The binder, an antibody Fv, covers a patch of loops and short strands on a bacterial DUF2442 domain-containing protein, where acidic side chains lie among exposed aromatic rings. All structures and binding outcomes here are computed, and none has been tested by experiment.

Target: MIPATINITAAEQVGDYALRLSFDDGTVQTVDFKPFLSLSRHPAIRAYLEPERFAGFSIEYGELVWGDYDLCFPIADLYRNRLMSDTELEAAA

Starting design: VH: EVQLVQSGAEVKKPGASVKVSCKASGYTFTKYPIHWVRQAPGQGLEWIGYIRALFDRITYRRKFQGRVTMTADTSTSTVYMELSSLRSEDTAVYYCARQYRKGAGFAYWGQGTLVTVSS VL: DVQVTQSPSSLSASVGDRVTITCRSSQSNSNPKVKETFSWYLHKPGKAPQLLIYEASTRASGVPDRFSGSGSGTDFTLTISSLQPEDFATYYCQQEYGNTDTFGQGTKVEIK

Co-folded model of the target and the binder:
């Protein structure tokens, strides 16, 4: 069950394209972004396969984001550790 | 170009509510957060909270929790800030501002809306 | 919440003077890969605030070279190298930390 309000409080890179995410309810998820990035057909999303671009993630008001909000994910997908479904980044791009 | 246009000045009595609008243009409205900041007479700038419509992300400063409600209407590209249980201390100019990304500050501001709370 | 202390509260200066304003925050970002989330604004009565500096030291578009920012961790400085007539205003620093933003209380720069 995902809490009605949930925020990311910390993010740590733990692999080439993997982040350990801490949520404000105490949940921790280790999320691997490589499959999502590698299978995308959008050049703007695939650009984050460049290691220095991927390392540029930040936590903004409880949300995981890259760039100028160019790569971001619904928090429910991060909380459940399930990125290979619908992603809002493609709709925003 | 990015523009933020706010609703006009309001005069309210203590205990009432006020709803200030901020209409955005010149960018993808839902993508970027809108912040609300106020300045009471003789005081500094005070951050109230933030809304990003794309994923319904809303955060309020603790001081305002329970009295402030921010909403967005994507069909009109408009953000609203409602402040309830008004006190004389809530007399201020209220600004909306757009953030491009964290750390980039607020480059675009609305013109400000004076809210006066008096008996 | 984060505390941001700005000094001085006010100062009097003449055109051509070098002006230094400081801010100290109770919180520092712990992630070394995140740029400083610290900004400076100029504010005149009847106008919206104007962004001068972001990420501690990057000048916003259209901001003259006389404005510079520096600092890291908890201590940040805005310098105006040669004050101009249009620079008499109130200046605010701002830190973005966690889920909130915090402004300093402001520094009013007045004509001597």
């Amino acid at each position: 069950m995902i809490p009605a309000t949930i925020n990311i409080t910390a993010a740590e890179q733990v692999g080439d394209y993997a982040l350990r995410l801490s949520f404000d309810d105490g949940t921790v998820q280790t999320v691997d972004f490589k499959p999502f990035l590698s299978l995308s057909r959008h050049p703007a999303i695939r650009a984050y396969l460049e290691p220095e671009r991927f390392a540029g993630f930040s936590i903004e008001y409880g949300e995981l984001v890259w760039g100028d909000y160019d790569l971001c994910f619904p928090i429910a997908d991060l909380y459940r550790n399930r990125l290979m479904s619908d992603t809002e980044l493609e709709a925003a791009a | 170009e990015v523009q933020l246009v706010q609703s006009g000045a309001e005069v309210k009595k203590p205990g009432a509510s006020v709803k200030v609008s901020c209409k955005a243009s010149g960018y993808t409205f839902t993508k970027y957060p809108i912040h609300w900041v106020r300045q009471a007479p003789g005081q500094g700038l005070e951050w109230i909270g933030y809304i990003r419509a794309l994923f319904d992300r809303i955060t309020y400063r603790r001081k305002f929790q329970g009295r402030v409600t921010m909403t967005a209407d994507t069909s009109t590209s408009t953000v609203y800030m409602e402040l309830s249980s008004l006190r004389s201390e809530d007399t201020a100019v209220y600004y909306c501002a757009r953030q491009y990304r964290k750390g980039a500050g607020f480059a675009y501001w609305g013109q400000g809306t004076l809210v006066t709370v008096s008996s | 919440d984060v505390q941001v202390t700005q000094s001085p509260s006010s100062l009097s200066a003449s055109v051509g003077d070098r002006v230094t304003i400081t801010c100290r925050s109770s919180q520092s970002n712990s992630n070394p890969k995140v740029k400083e989330t610290f900004s400076w604004y100029l504010h005149k009565p009847g106008k919206a605030p104007q962004l001068l500096i972001y990420e501690a030291s990057t000048r916003a578009s259209g901001v003259p070279d006389r404005f510079s920012g520096s600092g890291s961790g908890t201590d940040f400085t805005l310098t105006i190298s040669s004050l101009q007539p249009e620079d008499f205003a109130t200046y605010y620093c701002q830190q973005e930390y966690g889920n909130t933003d915090t402004f300093g209380q402001g520094t009013k720069v007045e004509i001597k």

Binder residues are marked HC (heavy chain) or LC (light chain) and numbered sequentially along each chain; unmarked residues are the target's. Each variant is made from, and compared with, the best design so far, called the reference.

Q: Does binding get worse or better with HC Y32F, HC Y50R, HC R52K and HC Y100F together?

A: Worse, by prediction. In the reference, HC Y32 and HC R52 lie against Y69, and HC Y50 against Y61. HC R52 also forms a salt bridge with E63, and HC Y100 hydrogen-bonds to D68. The variant has no reliable placement. Losing a ring, a bonding hydroxyl or arginine's reach could each matter.

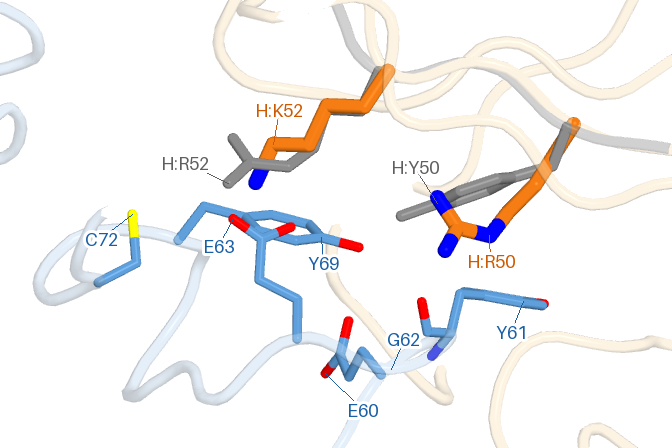
HC R52K and HC Y50R on the reference pose near Y61, E63 and Y69, with old side chains gray, new ones orange and target residues blue. Only one of the repeated predictions is pictured each time, with dashes for its possible hydrogen bonds; only those that persist from model to model count as bonds in the text.

Q: Would you expect HC F55Y to loosen the binder's hold?

A: No, the predicted hold is about the same, and the reference stays. Either ring at this CDR-H2 position rests on C72, F73 and P74, so the added hydroxyl seems tolerated without contributing.

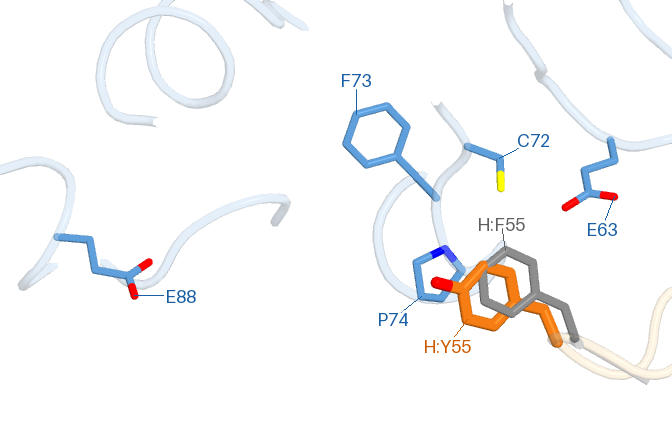
HC F55Y beside C72, F73 and P74.

Q: Does LC D101F make the binder stickier?

A: No, it is modelled as less sticky. LC D101, in CDR-L3, touches Y61 and hydrogen-bonds to it. The variant's pose is uncertain, but phenylalanine cannot make that bond and may crowd the tyrosine.

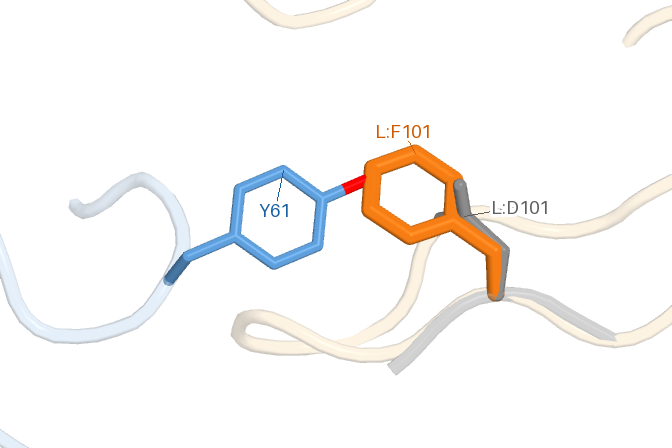
LC D101F on the reference pose beside Y61.

Q: Does LC K35I represent an improvement in binding?

A: Yes, a predicted improvement, and it becomes the reference. The CDR-L1 lysine has no lasting contact, whereas isoleucine lies against S58 and pairs its backbone with that of I59. Nearby, LC K33 gains contact with F57 and hydrogen bonds to the backbones of A55 and F57. Beta-branched residues favor extended conformations, which may help the loop align with the target strand.

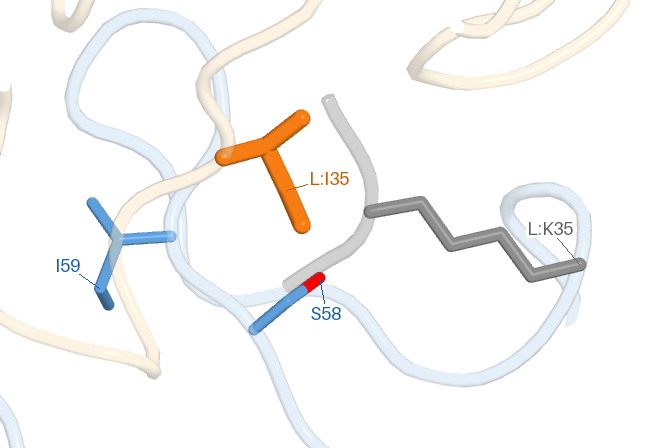
LC K35I beside S58 and I59, with the earlier binder laid onto the variant's pose.

Q: Can you tell whether binding gets worse or better with HC R57K?

A: Far worse, the prediction says. HC R57, in CDR-H2, hydrogen-bonds to N7 and the backbones of I6 and Y61 while leaning on E63. Lysine keeps the charge yet yields no dependable pose, suggesting that arginine's several hydrogen-bond donors are what matter.

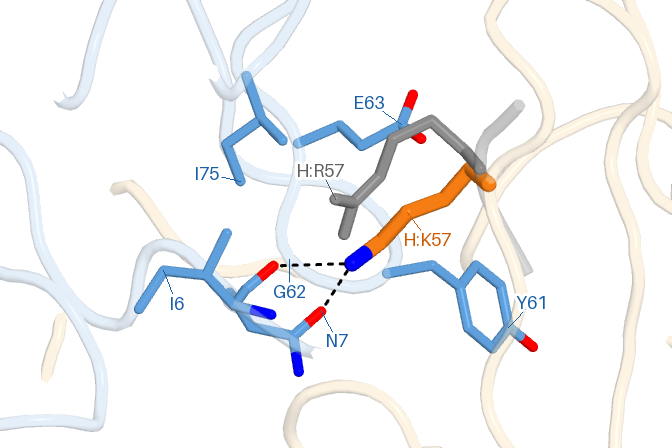
HC R57K near I6, N7, Y61 and E63.

Q: Would you expect HC R52E to loosen the hold?

A: Yes, the modelled hold loosens greatly. Arginine pairs with E63 and lies against Y69, while the variant cannot be placed with confidence. Glutamate probably turns attraction to E63 into repulsion.

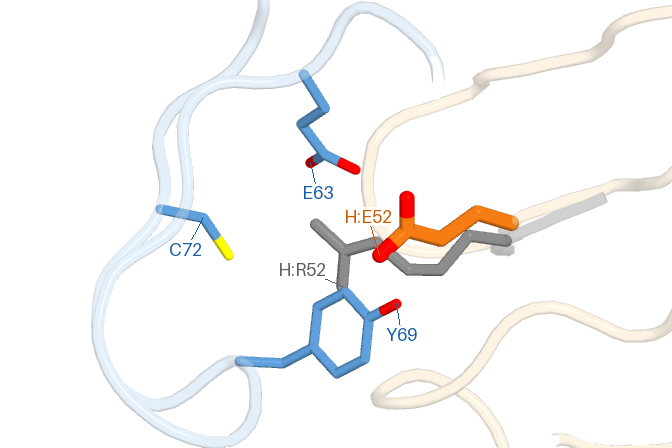
HC R52E on the reference pose near E63 and Y69.

Q: Do HC K31I and HC F55Y make the binder stickier?

A: No, it is predicted to be much less sticky, with no settled pose. In the reference, HC K31 of CDR-H1 lies along Y69, and HC F55 covers C72, F73 and P74. HC F55Y alone is neutral in the starting design, so suspicion falls on HC K31I, which removes a positive charge near an acidic loop, though it is never tried alone.

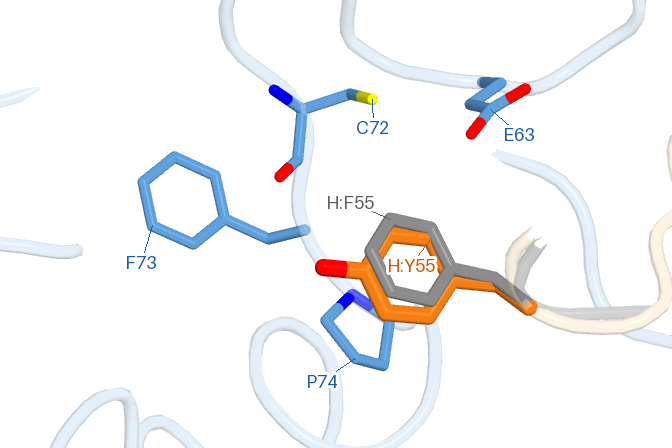
HC F55Y on the reference pose near C72, F73 and P74.

Q: Is LC V34G an improvement in binding?

A: No, a large predicted regression. LC V34 sits against I59, and the glycine variant has no clear placement. Glycine removes that nonpolar contact and probably makes CDR-L1 too flexible to pair well with the strand.

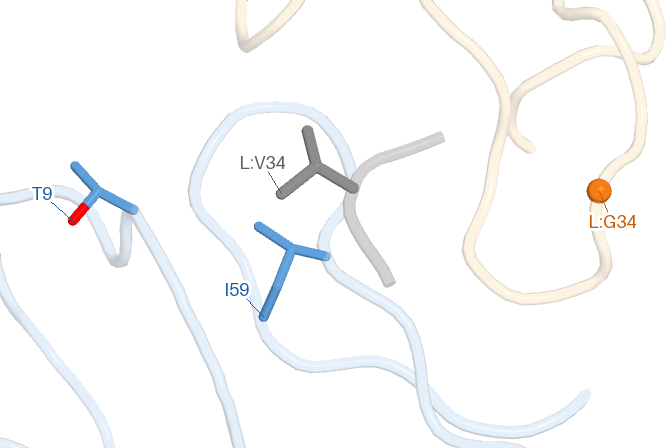
LC V34G on the reference pose near T9 and I59.

Q: Does binding get worse or better with HC Y50L, HC R52V, HC Q99M and HC R101S?

A: Far worse, as computed, and the new contacts are unresolved. HC Y50 rests on Y61 and HC R52 bridges to E63, whereas HC Q99 and HC R101 only graze the target. Losing the salt bridge is a plausible cause, but the mutations cannot be separated.

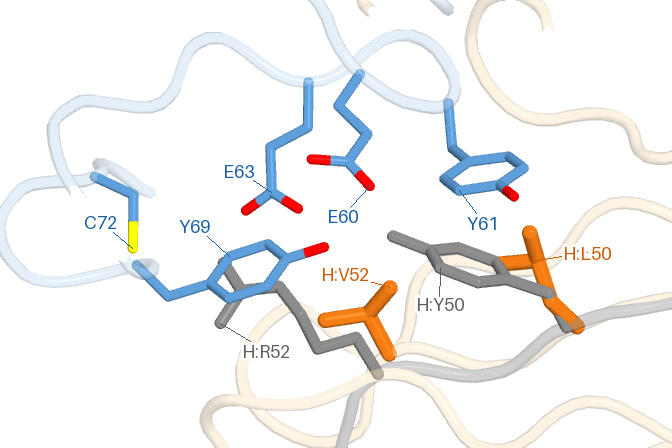
HC R52V and HC Y50L on the reference pose near Y61, E63 and Y69.

Q: Would you expect LC S30T with LC E36N to loosen the hold?

A: Yes, it is predicted to loosen sharply. Neither original residue contacts the target steadily, and the variant has no trustworthy pose, so contacts do not explain this. A change in the shape of CDR-L1 is one possibility.

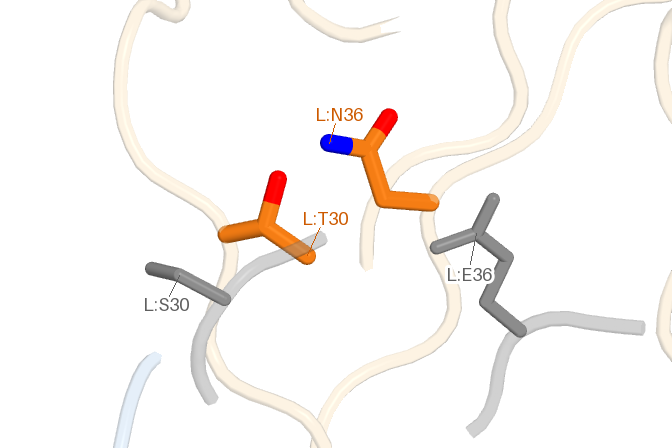
LC S30T and LC E36N, with no target residue close enough to draw.

Q: Do HC R57W, HC K102Y, LC K33Y and LC D101V make the binder stickier?

A: No, far less sticky in the model, which leaves the pose undetermined. All four original residues make hydrogen bonds: HC R57 to I6, N7 and Y61, HC K102 through its backbone to E60, LC K33 to A55, F57 and I59, and LC D101 to Y61. Other replacements of HC R57 and LC D101 fare poorly alone, making those positions likely contributors.

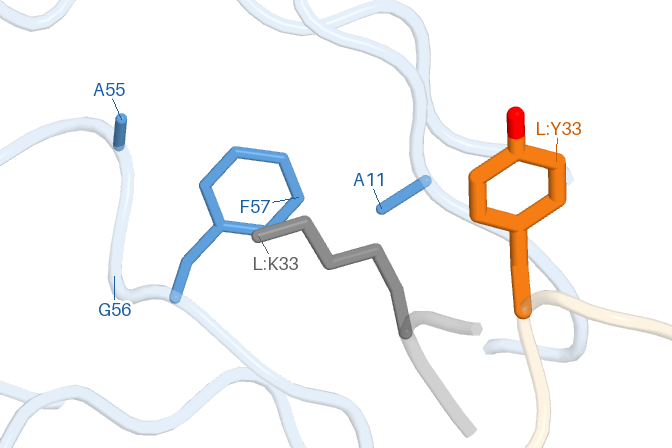
LC K33Y on the reference pose near A55, G56 and F57.

Q: Does HC K31Y with HC F55M represent an improvement?

A: No, a large computed regression, with no convincing pose. The variant replaces both the lysine against Y69 and the flat ring over C72, F73 and P74. Both variants lacking HC K31 do badly, but both also alter HC F55, so either loss may count.

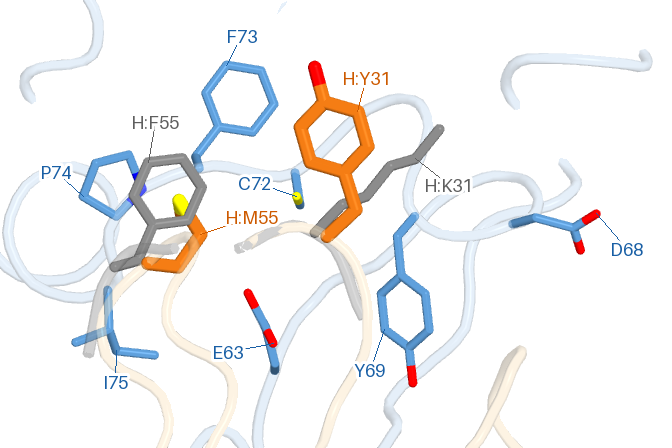
HC F55M and HC K31Y on the reference pose near Y69, C72, F73 and P74.

Q: Can you tell whether binding gets worse or better with LC E96A and LC T100I?

A: Far better, by prediction, and this becomes the reference. Both original CDR-L3 residues merely brush Y61; the alanine still does, and the isoleucine has no steady contact. The changes appear elsewhere: HC Q99 gains a hydrogen bond to E60, HC R52 settles against E63, HC K102 shifts its packing from E60 to V65, and HC Y100 stops resting on D68. The benefit therefore looks indirect, and neither mutation can be credited alone.

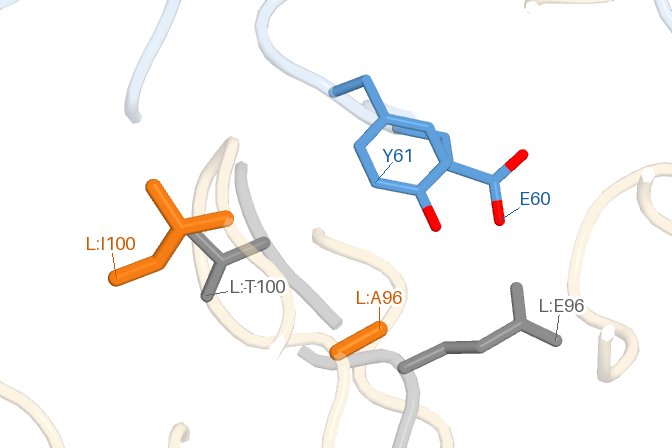
LC E96A and LC T100I near E60 and Y61.

Q: Would you expect HC Y50V, HC F106P, LC K33V and LC A96E to loosen the hold?

A: No, they are predicted to tighten it, giving a new reference. HC V50 still touches Y61, though without the tyrosine's hydrogen bond to its backbone, and HC P106 gives up a faint contact with Y61. LC V33 loses the lysine's bonds to A55 and F57 but keeps the F57 packing and the backbone pairing with I59, which may suit a beta-branched residue. The restored LC E96 lies against Y61 and E60 despite the like charge, so removing that charge may not explain the previous gain.

Elsewhere, LC N99 trades contact with N7 for a bond to the G62 backbone, HC K31 loses a bond to the D68 backbone, and LC D101 loses its packing against Y61. These mixed changes single out no cause.

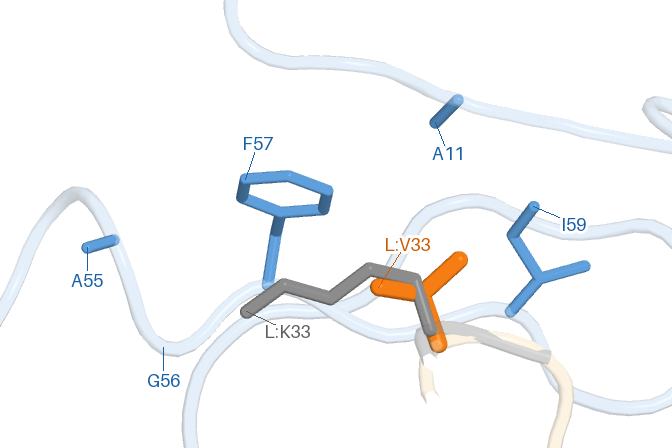
LC K33V near A55, F57 and I59.

Q: Do HC R52E, HC F55Y, LC V33A and LC I35L make the binder stickier?

A: No, it is expected to be much less sticky, and its placement is unclear. HC R52E again puts an acid where arginine pairs with E63, which may be enough, whereas HC F55Y alone is tolerated earlier. The LC mutations remove beta-branching from residues that pair with I59 and cover F57, S58 and E60, possibly adding to the cost.

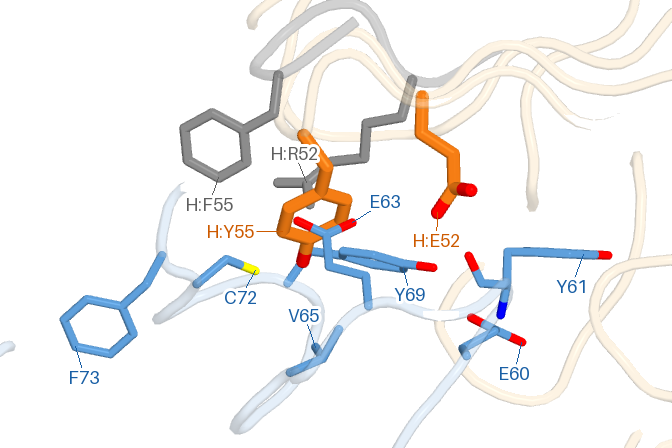
HC F55Y and HC R52E on the reference pose near E63, Y69, C72 and F73.

The best design overall carries HC Y50V, HC F106P, LC K33V, LC K35I and LC T100I, and is predicted to bind far better than the start.

Final design: VH: EVQLVQSGAEVKKPGASVKVSCKASGYTFTKYPIHWVRQAPGQGLEWIGVIRALFDRITYRRKFQGRVTMTADTSTSTVYMELSSLRSEDTAVYYCARQYRKGAGPAYWGQGTLVTVSS VL: DVQVTQSPSSLSASVGDRVTITCRSSQSNSNPVVIETFSWYLHKPGKAPQLLIYEASTRASGVPDRFSGSGSGTDFTLTISSLQPEDFATYYCQQEYGNIDTFGQGTKVEIK

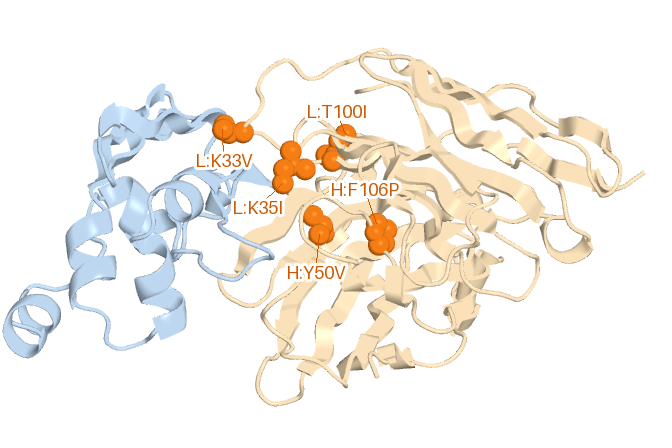
The final complex, with the target pale blue, the binder pale orange and side chains that differ from the start as orange spheres.

The predictions favor arginine at HC 52 to pair with E63, and at HC 57 to hydrogen-bond with I6 and N7. They favor an aromatic ring at HC 55 over C72, F73 and P74, and probably lysine at HC 31 beside Y69 and D70. Around Y61, LC 101 suits a small hydrogen-bonding aspartate, while HC 50 accepts tyrosine or, alongside other mutations, valine. In CDR-H3, HC Q99 bonds to E60 and HC K102 reaches S58 and G67. Along the target from F57 to E60, the preferred design places beta-branched nonpolar residues at LC 33 to 35, with backbone pairing to I59. The predictions disfavor an acid facing E63, lysine at HC 57, glycine at LC 34 and a bulky nonpolar group at LC 101, and they suggest caution even with CDR-L1 residues that make no steady contact.